User: The target is a PemK/MazF family toxin from a type II toxin-antitoxin system in Planctomycetota. Its site spans strands, loops and part of a helix, and the binder is a nanobody.

Target sequence: MPSTTTCKTGDVVLVRFPFTDLTTHKRRPVLVVSPNEFSARHGDIVIVPLTSRAQGREFQLDKWREAGLINPTWLKALIATVAESLVEKRLGSLHPKDEGKVASVLGTLIEAKFIG

Starting nanobody: QVQLVESGGGLVQPGGSLRLSCAASGSISSIDGIGWYRQAPGKQRELVAHISSSGRTYYADSVKGRFTISRDNAKNTVYLQMNSLKPEDTAVYYCNELFEVDDDDETRWVSSEDSWGQGTQVTVSS

Here is the predicted structure of the unmutated complex.
Amino acid sequence: MPSTTTCKTGDVVLVRFPFTDLTTHKRRPVLVVSPNEFSARHGDIVIVPLTSRAQGREFQLDKWREAGLINPTWLKALIATVAESLVEKRLGSLHPKDEGKVASVLGTLIEAKFIG
Amino acid sequence: QVQLVESGGGLVQPGGSLRLSCAASGSISSIDGIGWYRQAPGKQRELVAHISSSGRTYYADSVKGRFTISRDNAKNTVYLQMNSLKPEDTAVYYCNELFEVDDDDETRWVSSEDSWGQGTQVTVSS
């Protein structure tokens, strides 16, 4: 029987994705920002990557330890859709205190007139 | 599905020693790393030391020179040898699986919040 990793909105998960070299598979922590219905319908998730490289202050998580991270961590100003099957492990969940940070990142990426 | 169980805690005098064990239900050679953490009352859980599958180690500044992390693949166990213990080392100690990740061309470690065990209490009486 096949098994699947199920992701929920707000989960911090580890994905395997080749970022720089097609011969290596690198893993990266990412935040799931898509609705649960999206993944149920499409088998995909929409993610914002997490990084230890400093970004803007408004992108820095206050509660990164609670999400499974061991270094100060920022949301990266990038959005992507990836197959849910690429999720290797759930690390934790975004703390509610940091939800405004996610809104800030998304607001820098998506022009308001394209949001219905 | 590797599960980790901590043991070896106890009551010890300042200056004393303890060895903690992190026993795995499966092979530790197939996982990226194992870390020891501690949490004192009212404090956040903090990483104390970790060891990779290749044997590379890390120590927090507060324990460097006093604690030694090691692994025994045949016994599927990671040890934390704690020497020169201080009252400040009093905490519940936990081990957890660590995953190696790449973050903008730099290697980092992460853990899962879903896999914390019960821990083992270390008390250093003053």
């Amino acid at each position: 029987m096949p098994s699947t990793t199920t992701c929920k909105t707000g989960d911090v998960v580890l994905v395997r994705f080749p970022f720089t070299d097609l011969t290596t598979h690198k893993r990266r922590p990412v935040l799931v920002v898509s609705p649960n219905e999206f993944s149920a319908r499409h088998g995909d998730i929409v993610i914002v990557p997490l990084t230890s490289r400093a970004q803007g202050r408004e992108f820095q998580l206050d509660k990164w330890r609670e999400a499974g991270l061991i270094n100060p961590t920022w949301l990266k100003a990038l959005i992507a859709t990836v197959a849910e099957s690429l999720v290797e492990k759930r690390l934790g969940s975004l703390h509610p205190k940091d939800e405004g940070k996610v809104a800030s990142v998304l607001g820098t990426l998506i022009e308001a007139k394209f949001i219905g | 599905q590797v599960q980790l169980v901590e043991s070896g805690g106890g009551l010890v005098q300042p200056g004393g020693s303890l060895r903690l064990s992190c026993a795995a239900s499966g092979s530790i050679s197939s996982i990226d790393g194992i870390g020891w953490y501690r949490q004192a009352p009212g404090k956040q859980r903090e990483l104390v030391a970790h060891i990779s599958s290749s044997g590379r180690t890390y120590y927090a500044d507060s324990v460097k020179g006093r604690f030694t992390i090691s692994r025994d693949n045949a016994k599927n166990t990671v040890y934390l040898q704690m020497n020169s213990l201080k009252p400040e080392d009093t905490a519940v100690y936990y081990c957890n699986e660590l995953f190696e990740v790449d973050d903008d061309d730099e290697t980092r470690w992460v853990s899962s919040e879903d896999s914390w065990g019960q821990g083992t209490q270390v008390t250093v009486s003053s």

How do they meet?

Model: Mostly through the nanobody's CDR3 loop, which covers the target's hydrophobic L14, P29 and L91 and reaches its basic R27, R28, K76 and R90. All structures and binding effects here are inferred by computation, not observed. Numbering is sequential along each chain.

User: Binder R108 hydrogen-bonds to target S52, while E113 lies against target G68 and G92 and pairs backbones with L91. Does R108→E with E113→I impair binding?

Model: No, predicted binding improves, making this variant the baseline. E108 hydrogen-bonds to target N71, and I113 rests on target E66 and G92, keeping the backbone pairing. Removing a negative charge near E66 may help, though neither edit is isolated.

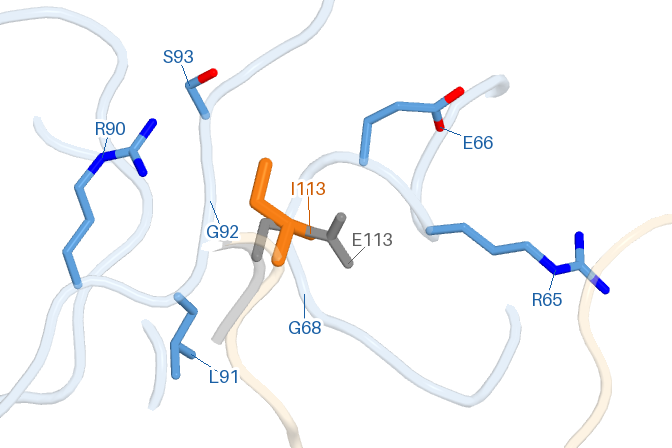
E113→I near target E66, L91 and G92, with the old side chain gray, the new orange and target residues blue. Dashes in these pictures mark polar contacts in a single prediction; the text goes by what most predictions agree on, which may be fewer bonds.

User: Binder D102 forms a salt bridge with target R28, and S111 hydrogen-bonds to target G68. Would a variant with D102→T and S111→D lose grip?

Model: Yes, its modelled grip loosens greatly, so the baseline stands. T102 keeps a backbone bond to target R27 but lacks the bridge, D111 only grazes G68, and binder Y37 leaves target I70. Losing the G68 bonds may unseat that stretch of CDR3.

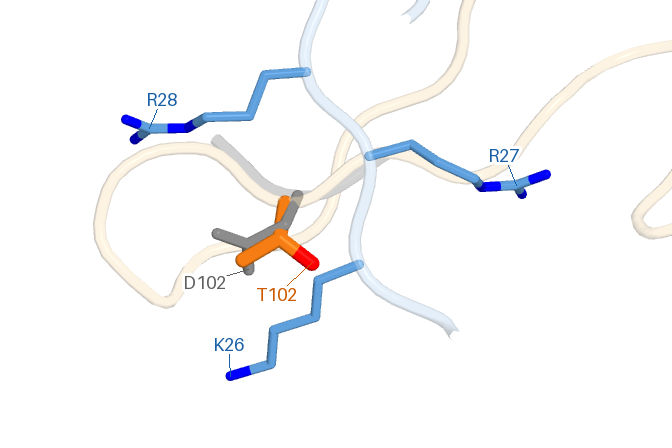
D102→T beside target K26, R27 and R28.

User: Binder D104 touches target R53 and pairs with K76; I113 touches target E66 and G92. What would you expect from D104→E with I113→R?

Model: Expect weaker binding; neither edit is kept. E104 adds a salt bridge to target R53, and R113 hydrogen-bonds to the backbone of target E66, so the contacts don't explain the decline.

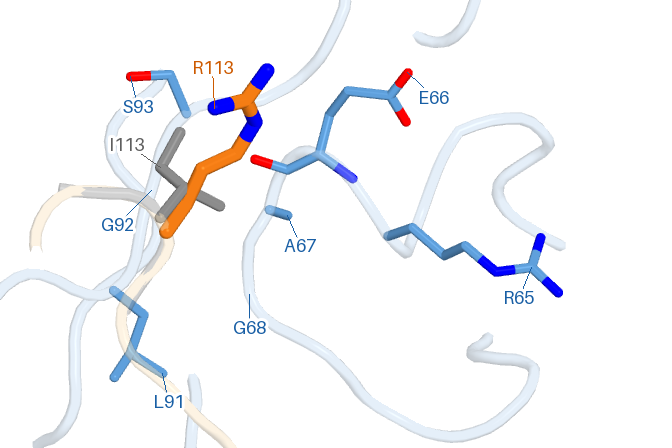
I113→R near target E66, L91 and G92.

User: Binder G33, in CDR1, has no stable partner. Does G33→A impair binding when combined with D104→G, at the contact with target R53 and K76?

Model: Yes, predicted binding is severely impaired, and both are discarded. The nanobody cannot be placed reliably. Glycine may cost the salt bridge and slacken the loop, or alanine may crowd CDR1.

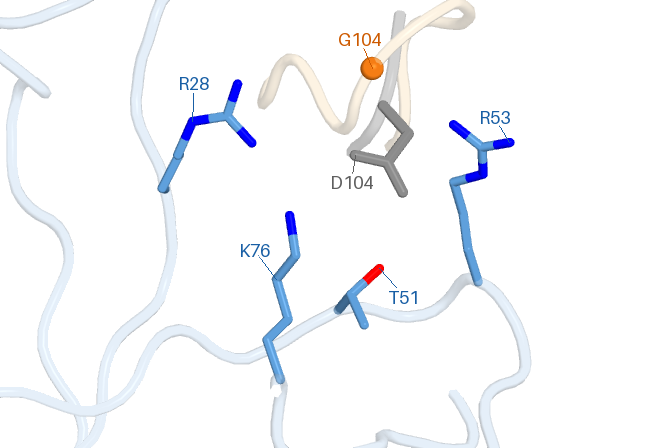
D104→G near target R28, R53 and K76.

User: Binder D32 forms a salt bridge with target R27, and F99 sits against target L14 and K89. Would D32→N with F99→Y loosen the grip?

Model: Yes, sharply, in the prediction, so the baseline holds. No trustworthy arrangement emerges. Neutralizing R27's partner is a possible cause, but this variant cannot separate the edits.

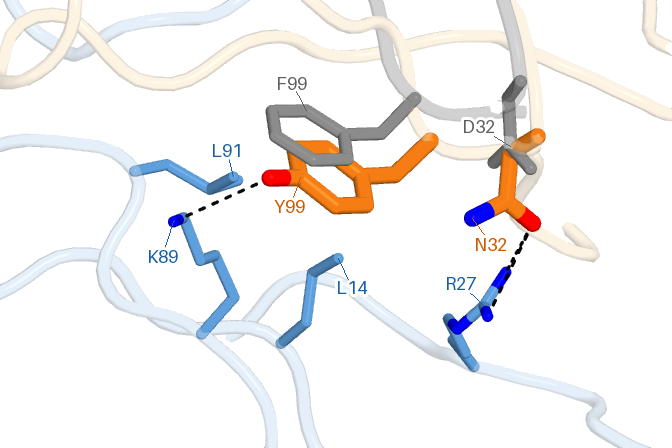
F99→Y and D32→N with target L14, R27 and K89.

User: Binder V101 nestles among target L14, R27 and P29, and S112 hydrogen-bonds to the backbone of target R90. What should I expect from V101→L with S112→Y?

Model: Expect much weaker binding; neither carries forward. The modelled complex is too uncertain to show contacts. Both side chains grow, perhaps beyond the available room.

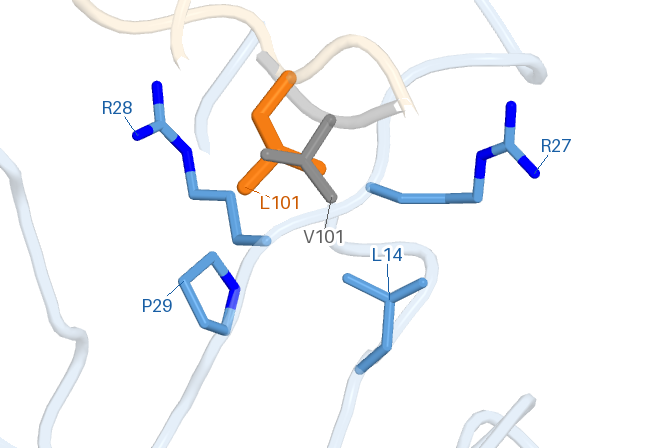
V101→L among target L14, R27 and P29.

User: Binder D114 makes a salt bridge with target R90. Does D114→Y impair binding?

Model: No, it improves computed binding and joins the baseline. Y114 lies across target R90, L91 and G92, suggesting that a broad ring is worth more here than the charge pair. Binder W109 also replaces Y37 against target I70, while binder V110 leaves target L14.

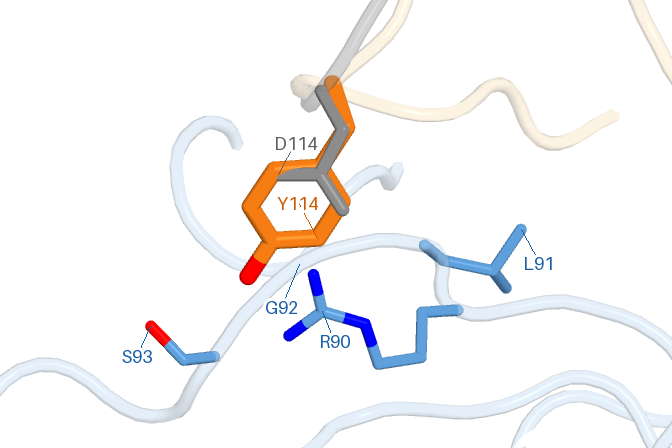
D114→Y beside target R90, L91 and G92.

User: Binder S111 now holds target G68 only backbone to backbone. Would the S111→Q variant lose grip?

Model: No, its predicted grip stays about the same, and the baseline keeps serine. Glutamine makes the same bond, which plausibly survives because it uses only main-chain atoms.

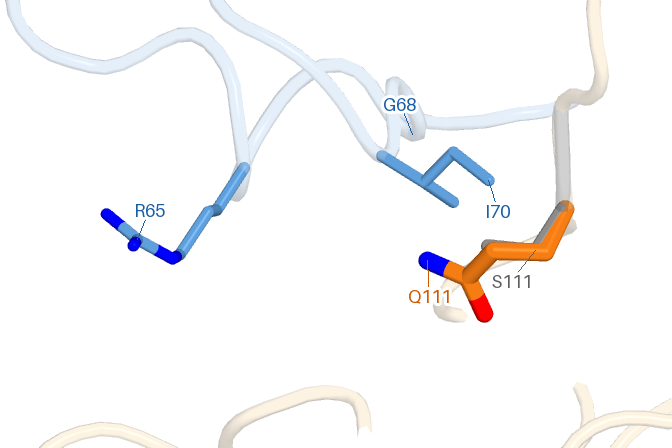
S111→Q near target R65, G68 and I70.

User: Binder E100 bonds through its backbone to target R27, and Y114 covers target R90 to G92. What would you expect from E100→A with Y114→N?

Model: Expect far weaker binding, leaving the baseline unchanged. A100 preserves the backbone bond, whereas N114 finds no lasting contact. The missing ring is the likelier cause, although losing E100's charge may contribute.

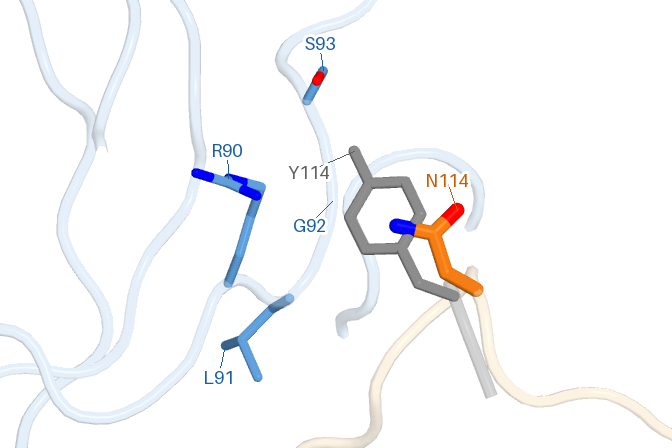
Y114→N beside target R90, L91 and G92.

User: Binder S111 and S112 bond to the backbones of target G68 and R90, respectively. Does S111→A with S112→M impair binding?

Model: Yes, heavily, by prediction, and both are dropped. There is no dependable placement to inspect. Since position 111 tolerates glutamine, I suspect the loss of S112's small, hydrogen-bonding side chain, but alanine isn't cleared.

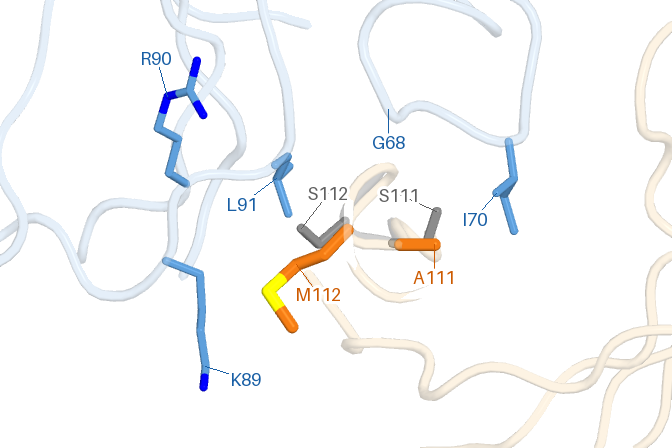
S111→A and S112→M near target G68, R90 and L91.

User: Binder V110 contacts target P29, L69 and L91, next to the bond from S111 to target G68. Would a variant with V110→P and S111→V lose grip?

Model: Yes, its computed grip is far looser, so it is set aside. Its position on the target is unresolved. Proline restricts the backbone and, beside a branched valine, may distort the stretch that meets G68.

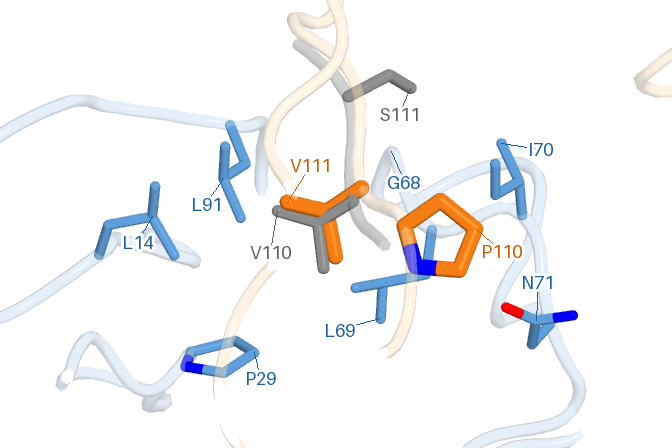
V110→P and S111→V with target P29, G68, L69 and L91.

User: Binder F99 still touches target L14 and K89, and E108 bonds to target N71. What should I expect from F99→Y with E108→G?

Model: Expect stronger binding, probably; this becomes the baseline. Y99 retains the ring's contacts, reaches target L91 and hydrogen-bonds to K89, while G108 has no regular partner. The hydroxyl may supply the gain, though glycine's flexibility could too. This also points toward D32→N as the problem in the earlier pairing.

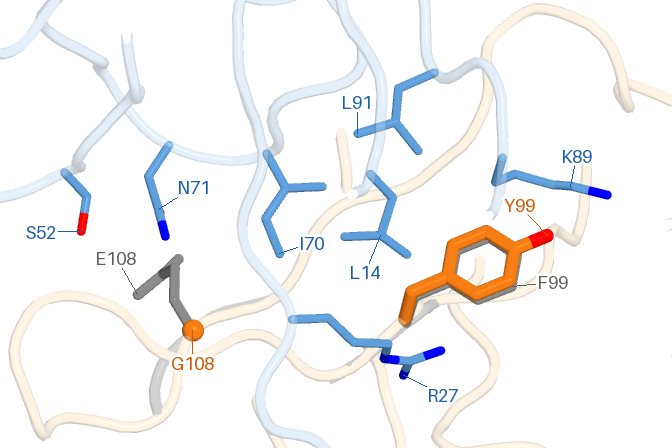
F99→Y and E108→G with target L14, N71, K89 and L91.

User: Binder D104 now bridges target R28 and K76, and Y114 rests on target R90 to G92. Does D104→T with Y114→H impair binding?

Model: Yes, predicted binding falls steeply, and neither is adopted. T104 and H114 merely brush those partners. Threonine lacks the charge, and histidine's smaller, more polar ring probably covers the surface less well.

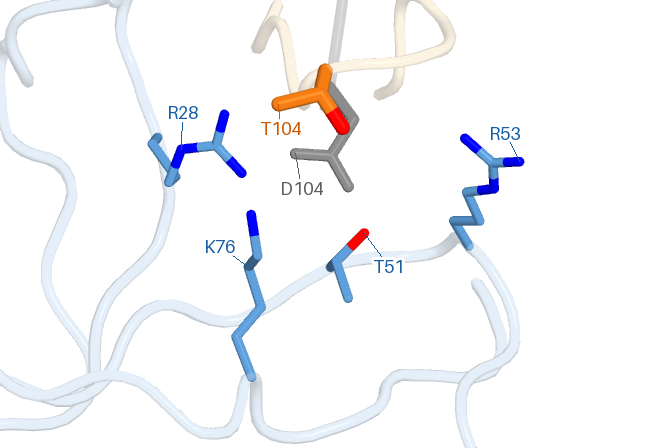
D104→T near target R28, R53 and K76.

User: Binder D102 pairs backbones with target R27; I113 does so with target L91 while touching E66 and G92. Would D102→E with I113→V loosen the grip?

Model: No, the modelled grip is about level, and the baseline stays. Both backbone bonds persist, which may be why. E102 gains contact with target K26, while V113 keeps target E66 but loses G92.

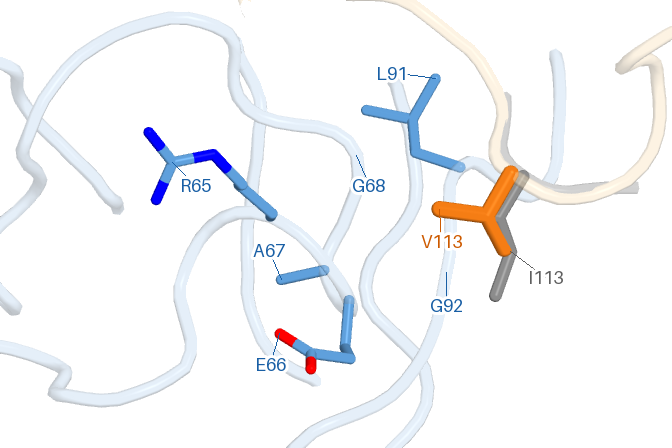
I113→V near target E66, L91 and G92.

User: Binder D104 pairs with target R28 and K76, and S111 again bonds to target G68 through both backbone and side chain. What would you expect from D104→Q with S111→F?

Model: Expect weaker binding, likely, so neither stays. Q104 holds target R53 but forms neither salt bridge. F111 keeps the backbone bond and leans on target G68, L69 and I70, while binder V110 and I113 lose target L69 and E66, respectively. The added ring apparently cannot offset these losses.

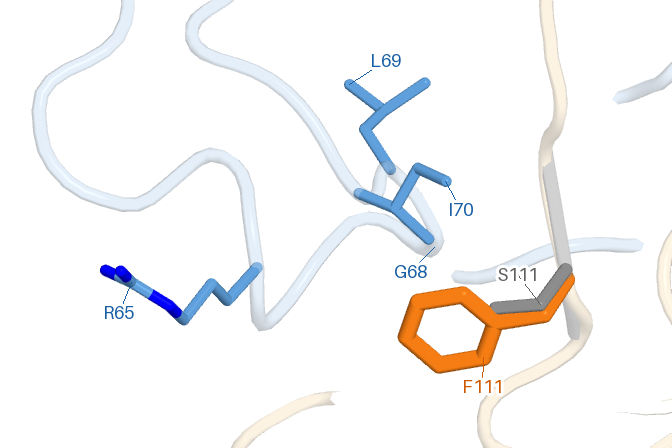
S111→F beside target G68, L69 and I70.

User: Which design is best overall?

Model: The one carrying F99→Y, R108→G, E113→I and D114→Y. Its predicted binding is far better than the starting design's, with moderate confidence in the interface.

Final nanobody: QVQLVESGGGLVQPGGSLRLSCAASGSISSIDGIGWYRQAPGKQRELVAHISSSGRTYYADSVKGRFTISRDNAKNTVYLQMNSLKPEDTAVYYCNELYEVDDDDETGWVSSIYSWGQGTQVTVSS

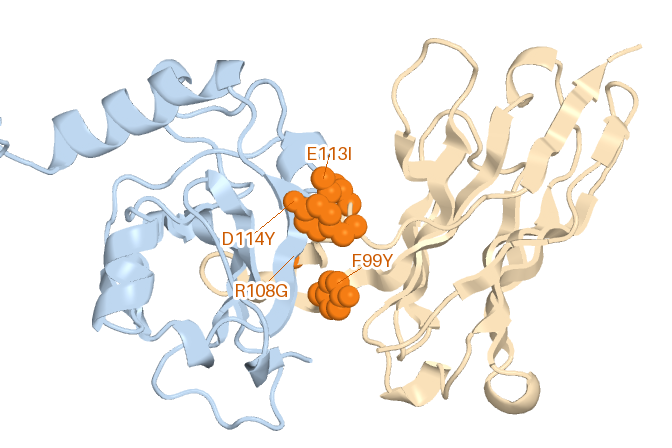
The whole final complex, with the target pale blue, the binder pale orange and side chains that differ from the start as orange spheres.

User: What does this target want from a binder?

Model: The predictions favor a CDR3 anchored by backbone bonds, from binder positions 100 and 102 to target R27, 111 to G68, and 113 to L91. Some side-chain variation is tolerated at 102, 111 and 113.

Around target L91, they favor tyrosines at binder 99 and 114 and isoleucine or valine at 113. Binder V101 and V110 supply compact hydrophobic contacts around target P29, and binder S112 a small hydrogen-bond donor. Aspartate is favored at binder 32, facing target R27, and at 104, facing target R28 and K76. Binder 108 appears to need no side chain.

They disfavor replacing either aspartate, enlarging 101 and 112, putting proline at 110 or aspartate at 111, and shrinking the ring at 114. These cautions all come from paired edits, so each remains an inference.